The target is a zinc finger protein from Streptomyces, possibly a single domain of it, whose residues carry no prefix here: MTEIVVYELDRPAAAPGGTQRRVRRVHVAPAAPGSHTVAGPRTLCGKDTFAMETTGLRPSEHPGEPWYPTEHASVACPDCDAVMEV

The starting binder is an antibody Fv, its heavy (H:) and light (L:) chains each numbered sequentially: VH: QVQLVQSGAEVKKPGASVKVSCKASGYTFTSRSMNWVRQAPGQGLEWIGVIRHYTGTTWLDQKFKDRVTITVDKSTSTAYMELSSLRSEDTAVYYCARMARIPIPEYYWGQGTLVTVSS VL: EIVLTQSPATLSLSPGERATLSCRASESLSEFWNRLLNWFQQKPGQPPKLLIHAAFQPASGVPSRFSGSGSGTDFTLTISSLEPEDFAVYFCQQKPATSPTFGGGTKVEIK

Co-folded model of the target and the binder:
């Protein structure tokens, strides 16, 4: 199963012209069945991915790096991290 | 090839401190967190704490919270665990253990550092 | 905080026999928390070795005779047919981000 990094944003999608949403938390989800680019319905920590932003980052493609983007390291989900790092 | 090489055995008196080092090689040091675990002679395993190498964020077992400091030196790829106010019951082998990543984790341990606390 | 109780403390069996090692959690573990339950093997004079993670998943290079099972409060490590090299102490561990704990261990003695 391929994992995909997803972002929990600080607010729901805004009307055009709204303020830019910020990343509140970085999670990881299994890919949807039959895909390696579409996030499945739940993160590894059990949160719904529907309102999350799917990234193009797959941790399996960068095994020598942290699973999360380093610019968002301070908001990496501890529960997803506990599953990703044994 | 991943290796974790720990500092040598130490003999300490009660009330002293000990700082155990764990030098990592064979992987990108900041890509994995490091656990510290101890084992008293003939006893089970006891988790001490973990540090995320990239952020320096630590989590410590409450039992050790006031006596343990866990740090890293990224430039030397070395993790440290310092235990203060030593007691005789702190006599144990102290291990560093690199966390592994799913789906097929390879988990690596240092060779262990014996710390003996005796009067 | 979750306490893990392992039983029996010592298991004496002959090569070829099935070993069943128990790890009981002090609270029922939900599906997420099962993903954080691990098993380690430790041979004399050596550091521990990861055998099973996420309650069921073998680690790299672990022989097929080792398997994990269980849910809720009761988790089991099974060795389907003991080999002489399986003499060791086995620990379960529950590893959330903030407070991992180990069980007390089960020593497997091969007669």
């Amino acid at each position: 199963m391929t994992e995909i990094v997803v972002y929990e944003l600080d607010r729901p999608a805004a009307a055009p012209g709204g303020t830019q949403r910020r990343v509140r938390r970085v999670h990881v989800a299994p890919a949807a069945p039959g895909s390696h680019t579409v996030a499945g319905p739940r993160t590894l920590c059990g949160k719904d991915t529907f309102a999350m932003e799917t990234t193009g980052l797959r941790p399996s493609e960068h095994p020598g790096e942290p699973w999360y983007p380093t610019e968002h390291a301070s908001v990496a989900c501890p529960d997803c991290d506990a599953v990703m790092e044994v | 090839q991943v290796q974790l090489v720990q500092s040598g055995a130490e003999v300490k008196k009660p009330g002293a401190s000990v700082k155990v080092s764990c030098k990592a090689s064979g992987y990108t040091f900041t890509s994995r967190s490091m656990n510290w675990v101890r084992q008293a002679p003939g006893q089970g395993l006891e988790w001490i704490g973990v540090i995320r190498h990239y952020t320096g964020t630590t989590w410590l077992d409450q039992k050790f919270k006031d006596r343990v400091t866990i740090t890293v030196d990224k430039s030397t790829s070395t993790a440290y665990m310092e235990l203060s106010s030593l007691r005789s019951e702190d006599t144990a082998v102290y291990y560093c253990a690199r966390m592994a990543r799913i789906p097929i984790p390879e988990y690596y341990w240092g060779q262990g550092t014996l710390v003996t606390v005796s009067s | 905080e979750i306490v893990l109780t392992q039983s029996p403390a010592t298991l004496s069996l002959s090569p070829g026999e099935r070993a069943t090692l128990s790890c009981r959690a002090s609270e029922s573990l939900s599906e997420f928390w099962n993903r954080l339950l691990n098993w380690f093997q430790q041979k004399p004079g050596q550091p521990p070795k990861l055998l099973i993670h996420a309650a069921f998943q073998p680690a790299s290079g672990v022989p097929s005779r080792f398997s994990g099972s269980g849910s809720g409060t009761d988790f089991t490590l099974t060795i389907s047919s003991l080999e002489p090299e399986d003499f060791a102490v086995y620990f379960c561990q529950q590893k959330p981000a903030t407070s991992p704990t180990f069980g007390g261990g089960t020593k497997v003695e091969i007669k």

All structures and outcomes that follow are computed predictions, not measurements.

Carrying H:T28→Y and H:R101→L, the first variant is probably a far weaker binder than its parent, the starting design. In CDR-H1, H:T28 only grazes G64, whereas H:R101 in CDR-H3 hydrogen-bonds to the backbone of H62, P63 and E65 and lies against W67 and M84. The variant cannot be placed reliably. Leucine has no side-chain donors, making it the likelier cause, although the substitutions are not separated.

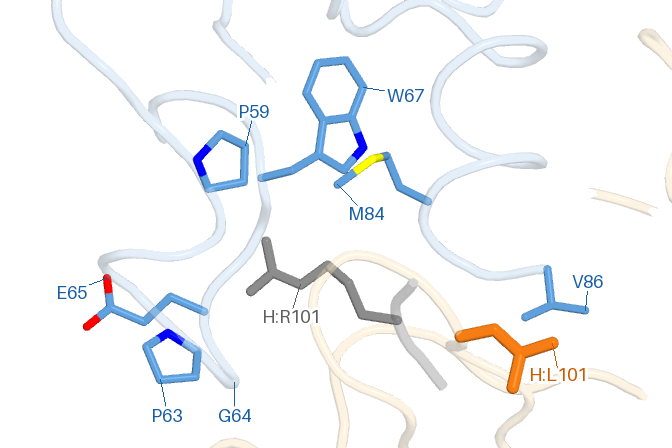
H:R101→L, with the old side chain in gray, the new in orange, and target residues including P63, E65, W67 and M84 in blue. Only one of the repeated predictions is pictured each time, with dashes for its possible hydrogen bonds; the text follows the consensus of the predictions, so the two can differ.

With H:Y107→A and L:K95→S, the second round gives a predicted interaction much weaker than the parent's. The CDR-H3 tyrosine rests on V86, the target's last residue, while the CDR-L3 lysine touches V86 and hydrogen-bonds to the backbone of A82 and E85. No dependable pose emerges, plausibly because the shorter replacements cannot reach this tail.

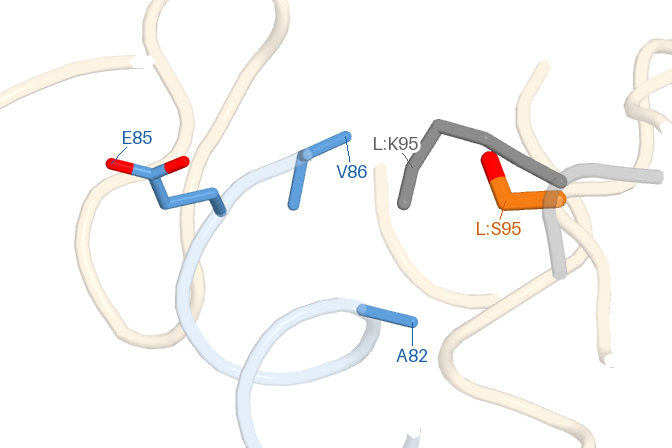
L:K95→S, laid onto the parent's pose, near A82, E85 and V86.

The combination H:S33→F, H:R52→H and H:I102→L brings a large loss in predicted affinity. In the parent, H:S33 hydrogen-bonds to E85, H:R52 in CDR-H2 forms a salt bridge with D81, and H:I102 covers V83 and M84 while pairing with the M84 backbone. The variant's position is uncertain, but removing partners for two acidic residues seems more disruptive than exchanging one aliphatic side chain for another.

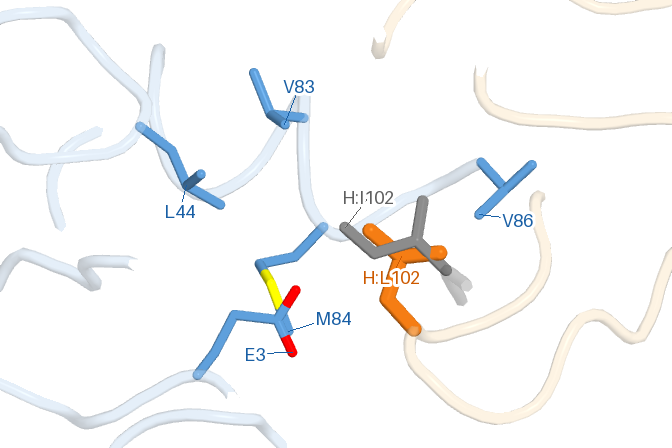
H:I102→L near V83, M84 and V86.

Carrying H:A100→G alone, the binder is predicted to bind better than the parent. This CDR-H3 position makes a backbone-to-backbone hydrogen bond with V86 both before and after, so the contacts do not explain the gain. Losing the methyl group may relieve crowding or ease the loop's conformation. The variant becomes the parent.

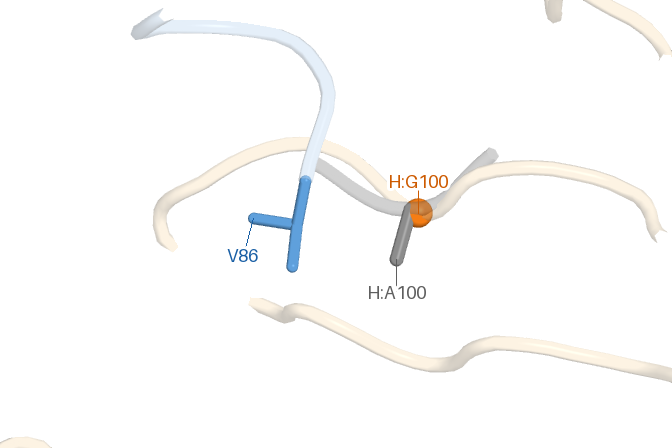
H:A100→G beside V86.

The next round assesses H:R32→Y, and the variant is expected to bind less strongly than the parent. The CDR-H1 arginine hydrogen-bonds to the P63 backbone, and with tyrosine no reliable arrangement is found. That bond may help to position the binder in this particular background.

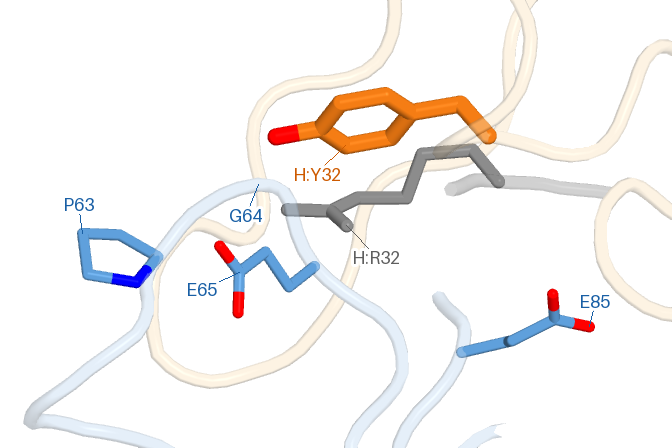
H:R32→Y near P63, G64 and E65.

For H:S31→Y with L:N38→L, predicted binding moves upward. In CDR-H1, serine touches E65, while tyrosine extends to P66, whose ring suits an aromatic partner. In CDR-L1, leucine settles against V86, which asparagine only brushes. Either added nonpolar contact could be responsible, and both substitutions are carried forward.

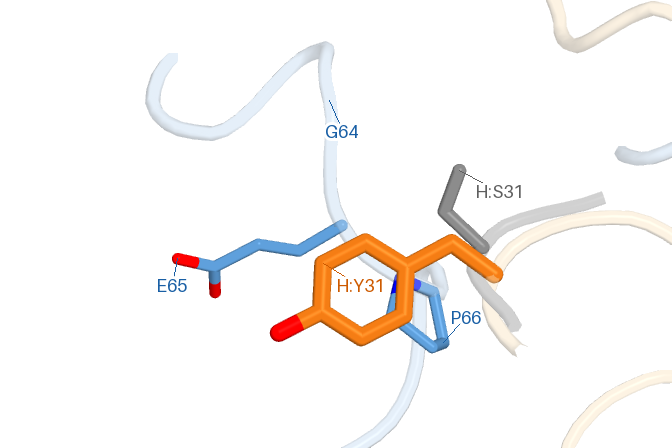
H:S31→Y beside G64, E65 and P66.

Bearing H:R101→G and L:F32→L, the binder is probably much weaker than the parent. Glycine removes a side chain that bonds to the backbone of P59, H62, P63 and E65, and leucine replaces a CDR-L1 ring lying across L44, C45, D79 and V83. No trustworthy pose remains. As in the first round, suspicion falls on losing the arginine, without proof.

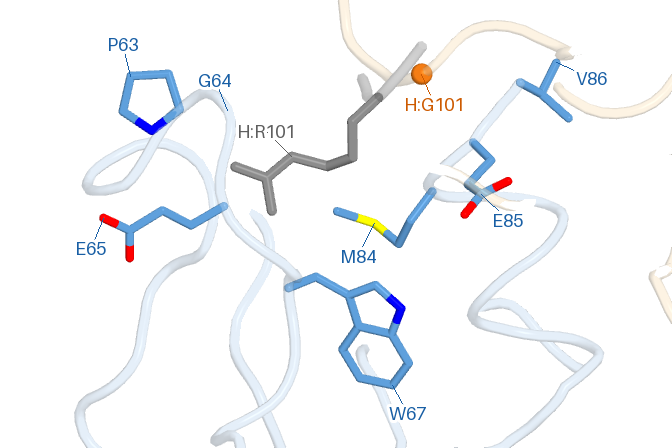
H:R101→G near P63, E65, W67 and M84.

With H:T55→V and H:M99→P, the modelled interaction is weaker than the parent's. Valine preserves the CDR-H2 contact with A73, but proline in CDR-H3 touches only E85, where methionine also reaches V86. New contacts appear, including a salt bridge from L:R35 to E3, while H:R32, H:S33 and H:R101 each lose a hydrogen bond. The cost may lie in this wider rearrangement and cannot be assigned to proline alone.

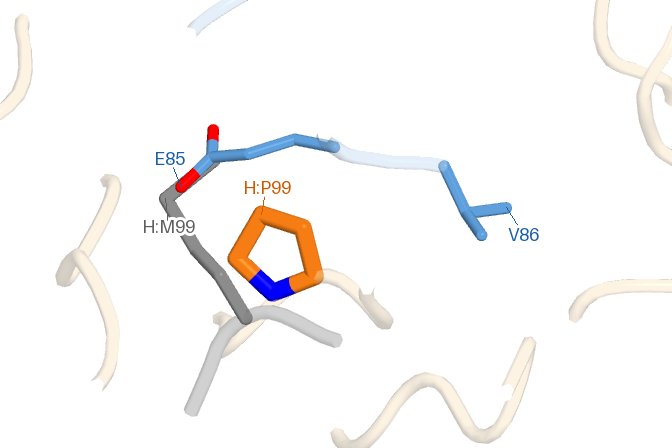
H:M99→P beside E85 and V86.

The pair H:R32→N and H:M99→N produces a steep fall in predicted affinity. Asparagine is shorter than the arginine that reaches the P63 backbone and more polar than the methionine that lies on E85 and V86. Either change could matter, but the variant is too uncertainly placed to tell.

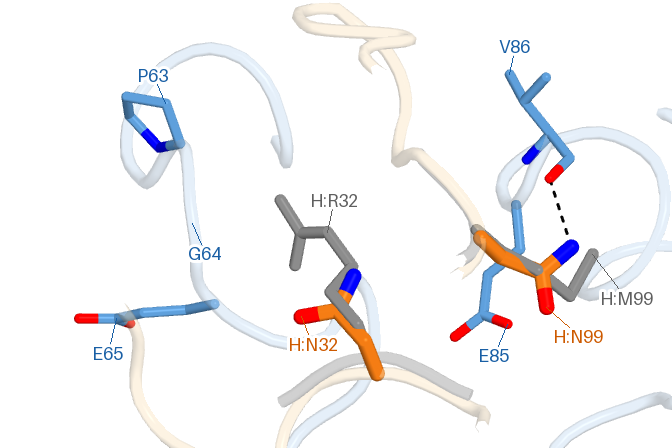
H:M99→N and H:R32→N near P63, G64, E85 and V86.

Carrying H:S33→N and H:E106→G, the binder is predicted to bind better than the parent. Serine bonds to E85, whereas the longer asparagine engages both D81 and E85. In CDR-H3, a glutamate with no stable contact gives way to a glycine that pairs with the V86 backbone, and removing a negative charge near the acidic tail may also help. H:R52 gains contacts with A73 and A76, although H:Y107 and L:L38 leave V86. Both substitutions enter the parent, their contributions unresolved.

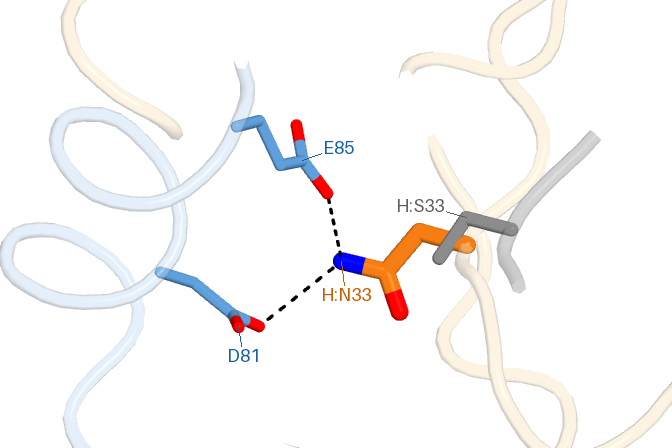
H:S33→N with D81 and E85.

The following round tests H:T55→H, H:P103→T and L:F32→D, and the variant is expected to bind far less strongly. Histidine adds a hydrogen bond to the A73 backbone, but H:R52 loses its bonds to A73 and A76. In CDR-H3, threonine retains proline's contact with S60 but not P63. Aspartate makes no lasting contact where phenylalanine covers P30, T43 and L44, suggesting that a charge is poorly suited to this largely nonpolar patch.

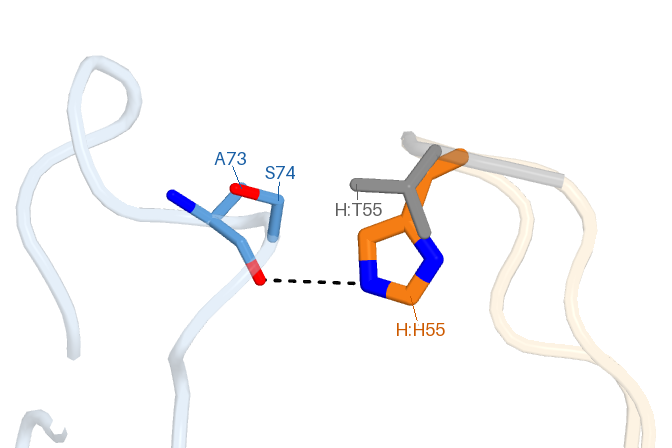
H:T55→H beside A73 and S74.

For H:R32→Y, H:Y54→L and H:I102→K together, computed binding improves. Lysine keeps isoleucine's backbone pairing with M84 and its packing on M84 and V86, while adding a salt bridge to E3. Leucine preserves the CDR-H2 contacts with T70 and A73, and L:W33 gains P30 and L44. H:Y32 merely skims G64, giving up arginine's bonds to the P63–E65 backbone. Since that substitution is unfavorable alone in an earlier parent, the new salt bridge may be compensating, or the changed background may tolerate it. All three are retained.

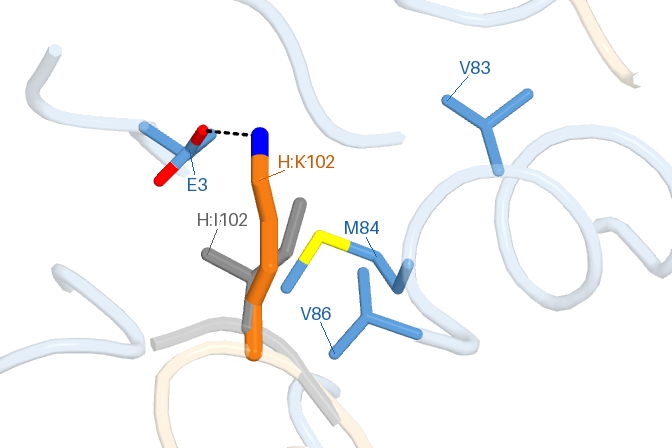
H:I102→K with E3, V83, M84 and V86.

With H:G100→D, H:K102→R and H:G106→S, the binder is probably far weaker than the parent. Arginine maintains the E3 salt bridge and M84 pairing, though it no longer touches V86. Both glycine replacements lose their backbone hydrogen bonds to V86. Aspartate beside E85 and the terminal carboxylate is likely to be both crowded and repelled, consistent with glycine's advantage over even alanine at that position.

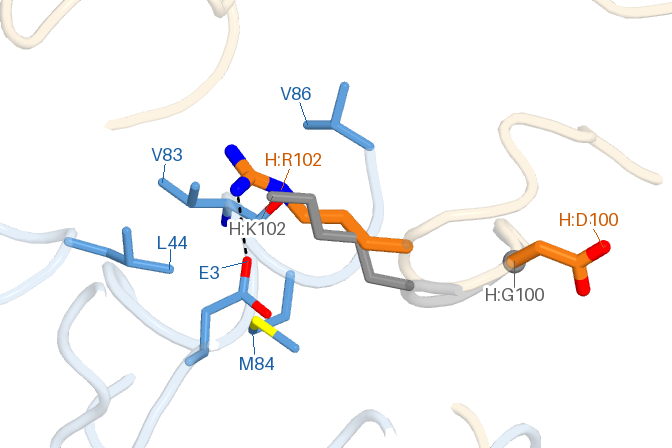
H:K102→R and H:G100→D near E3, M84 and V86.

Carrying H:P103→T and L:S99→P, the binder forms a weaker predicted interaction than the parent. Threonine keeps P63 and adds P59, while the CDR-L3 position has no persistent contact in either form. However, H:R101 leaves M84, H:G106 loses its bond to V86, and L:A97 leaves P78. Moving prolines into and out of loops may alter their shapes, so the effect is plausibly indirect.

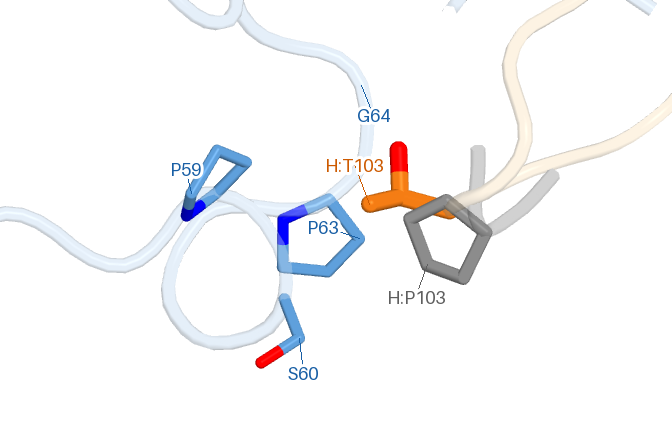
H:P103→T near P59, S60 and P63.

The substitutions H:M99→P and H:I104→R leave predicted affinity about level. Proline again touches E85 without V86, and H:P105 and H:G106 also lose V86. In CDR-H3, arginine retains isoleucine's contact with P63 and extends to G64, perhaps offsetting those losses. The parent is unchanged.

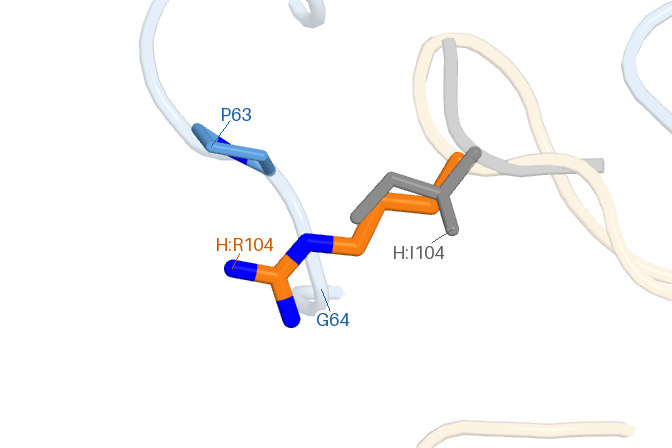
H:I104→R beside P63 and G64.

With H:Y32→K, H:R52→Q and H:R101→T, the binder is predicted to bind much worse than the parent. Lysine, like tyrosine, hardly meets G64. Neutral glutamine bonds to Y68 but forfeits the D81 salt bridge and the backbone bonds to A73 and A76. Threonine lies against W67 and M84 without bonding to E65, and L:K95 loses its bond to A82. Removing the two arginines is the likeliest explanation.

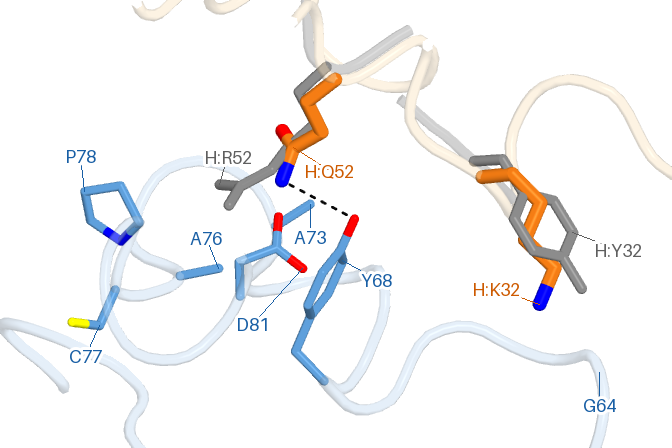
H:R52→Q and H:Y32→K near G64, Y68, A73, A76 and D81.

When H:R101→Y and H:G106→Q are assessed, the variant is expected to bind far less strongly than the parent. Glutamine keeps the backbone pairing with V86. Tyrosine spreads over P66, W67, M84 and E85 and hydrogen-bonds to D81, but lacks arginine's bond to E65, and H:R52 no longer packs against A76. The broader contact does not account for the decline, which may reflect lost positive charge in acidic surroundings or strain from replacing glycine.

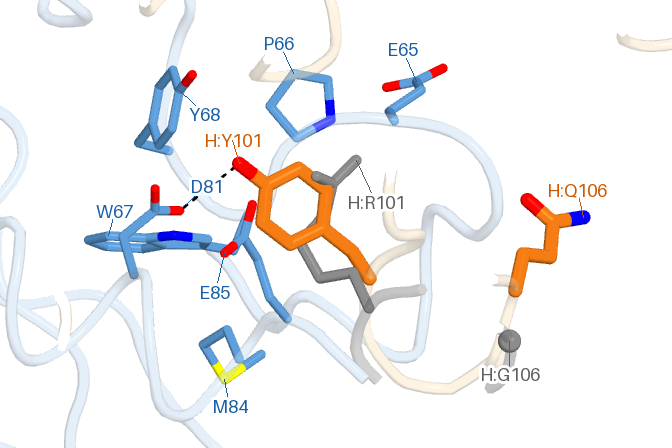
H:R101→Y and H:G106→Q, with E65, W67, D81, M84 and E85.

The best design overall comes from the twelfth round and combines H:S31→Y, H:R32→Y, H:S33→N, H:Y54→L, H:A100→G, H:I102→K, H:E106→G and L:N38→L. It has a confidently modelled interface and is predicted to bind far better than the start.

Its sequence is: VH: QVQLVQSGAEVKKPGASVKVSCKASGYTFTYYNMNWVRQAPGQGLEWIGVIRHLTGTTWLDQKFKDRVTITVDKSTSTAYMELSSLRSEDTAVYYCARMGRKPIPGYYWGQGTLVTVSS VL: EIVLTQSPATLSLSPGERATLSCRASESLSEFWNRLLLWFQQKPGQPPKLLIHAAFQPASGVPSRFSGSGSGTDFTLTISSLEPEDFAVYFCQQKPATSPTFGGGTKVEIK

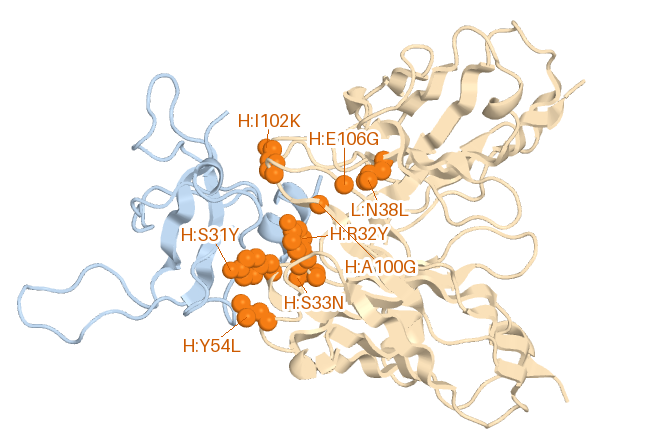
The final complex, with the target in pale blue, the binder in pale orange and side chains that differ from the start as orange spheres.

The predictions favor a binder that holds the target's C-terminal segment, D81 to V86, through backbone pairing and complementary charge. H:G100 and H:G106 pair with V86, and H:K102 with M84. Positive side chains meet the acidic residues, H:R52 at D81, L:K95 at E85 and H:K102 at E3, while H:N33 supplies a further hydrogen bond to D81. Arginine is also preferred at H:101, beside the E65 backbone and M84: every variant replacing it fares far worse, although each carries other changes.

Around this polar core, the models favor aromatic or aliphatic packing, with H:Y31 on P66, H:L54 on T70 and A73, H:P103 on P63, and L:F32 and L:W33 around G46, L44 and P30. They argue against a side chain at H:100 and, less directly, against acidic residues near the tail or at L:32, replacing H:G106 or H:P103, and shortening the basic side chains. Added contacts are not favored when they come at the expense of these anchors.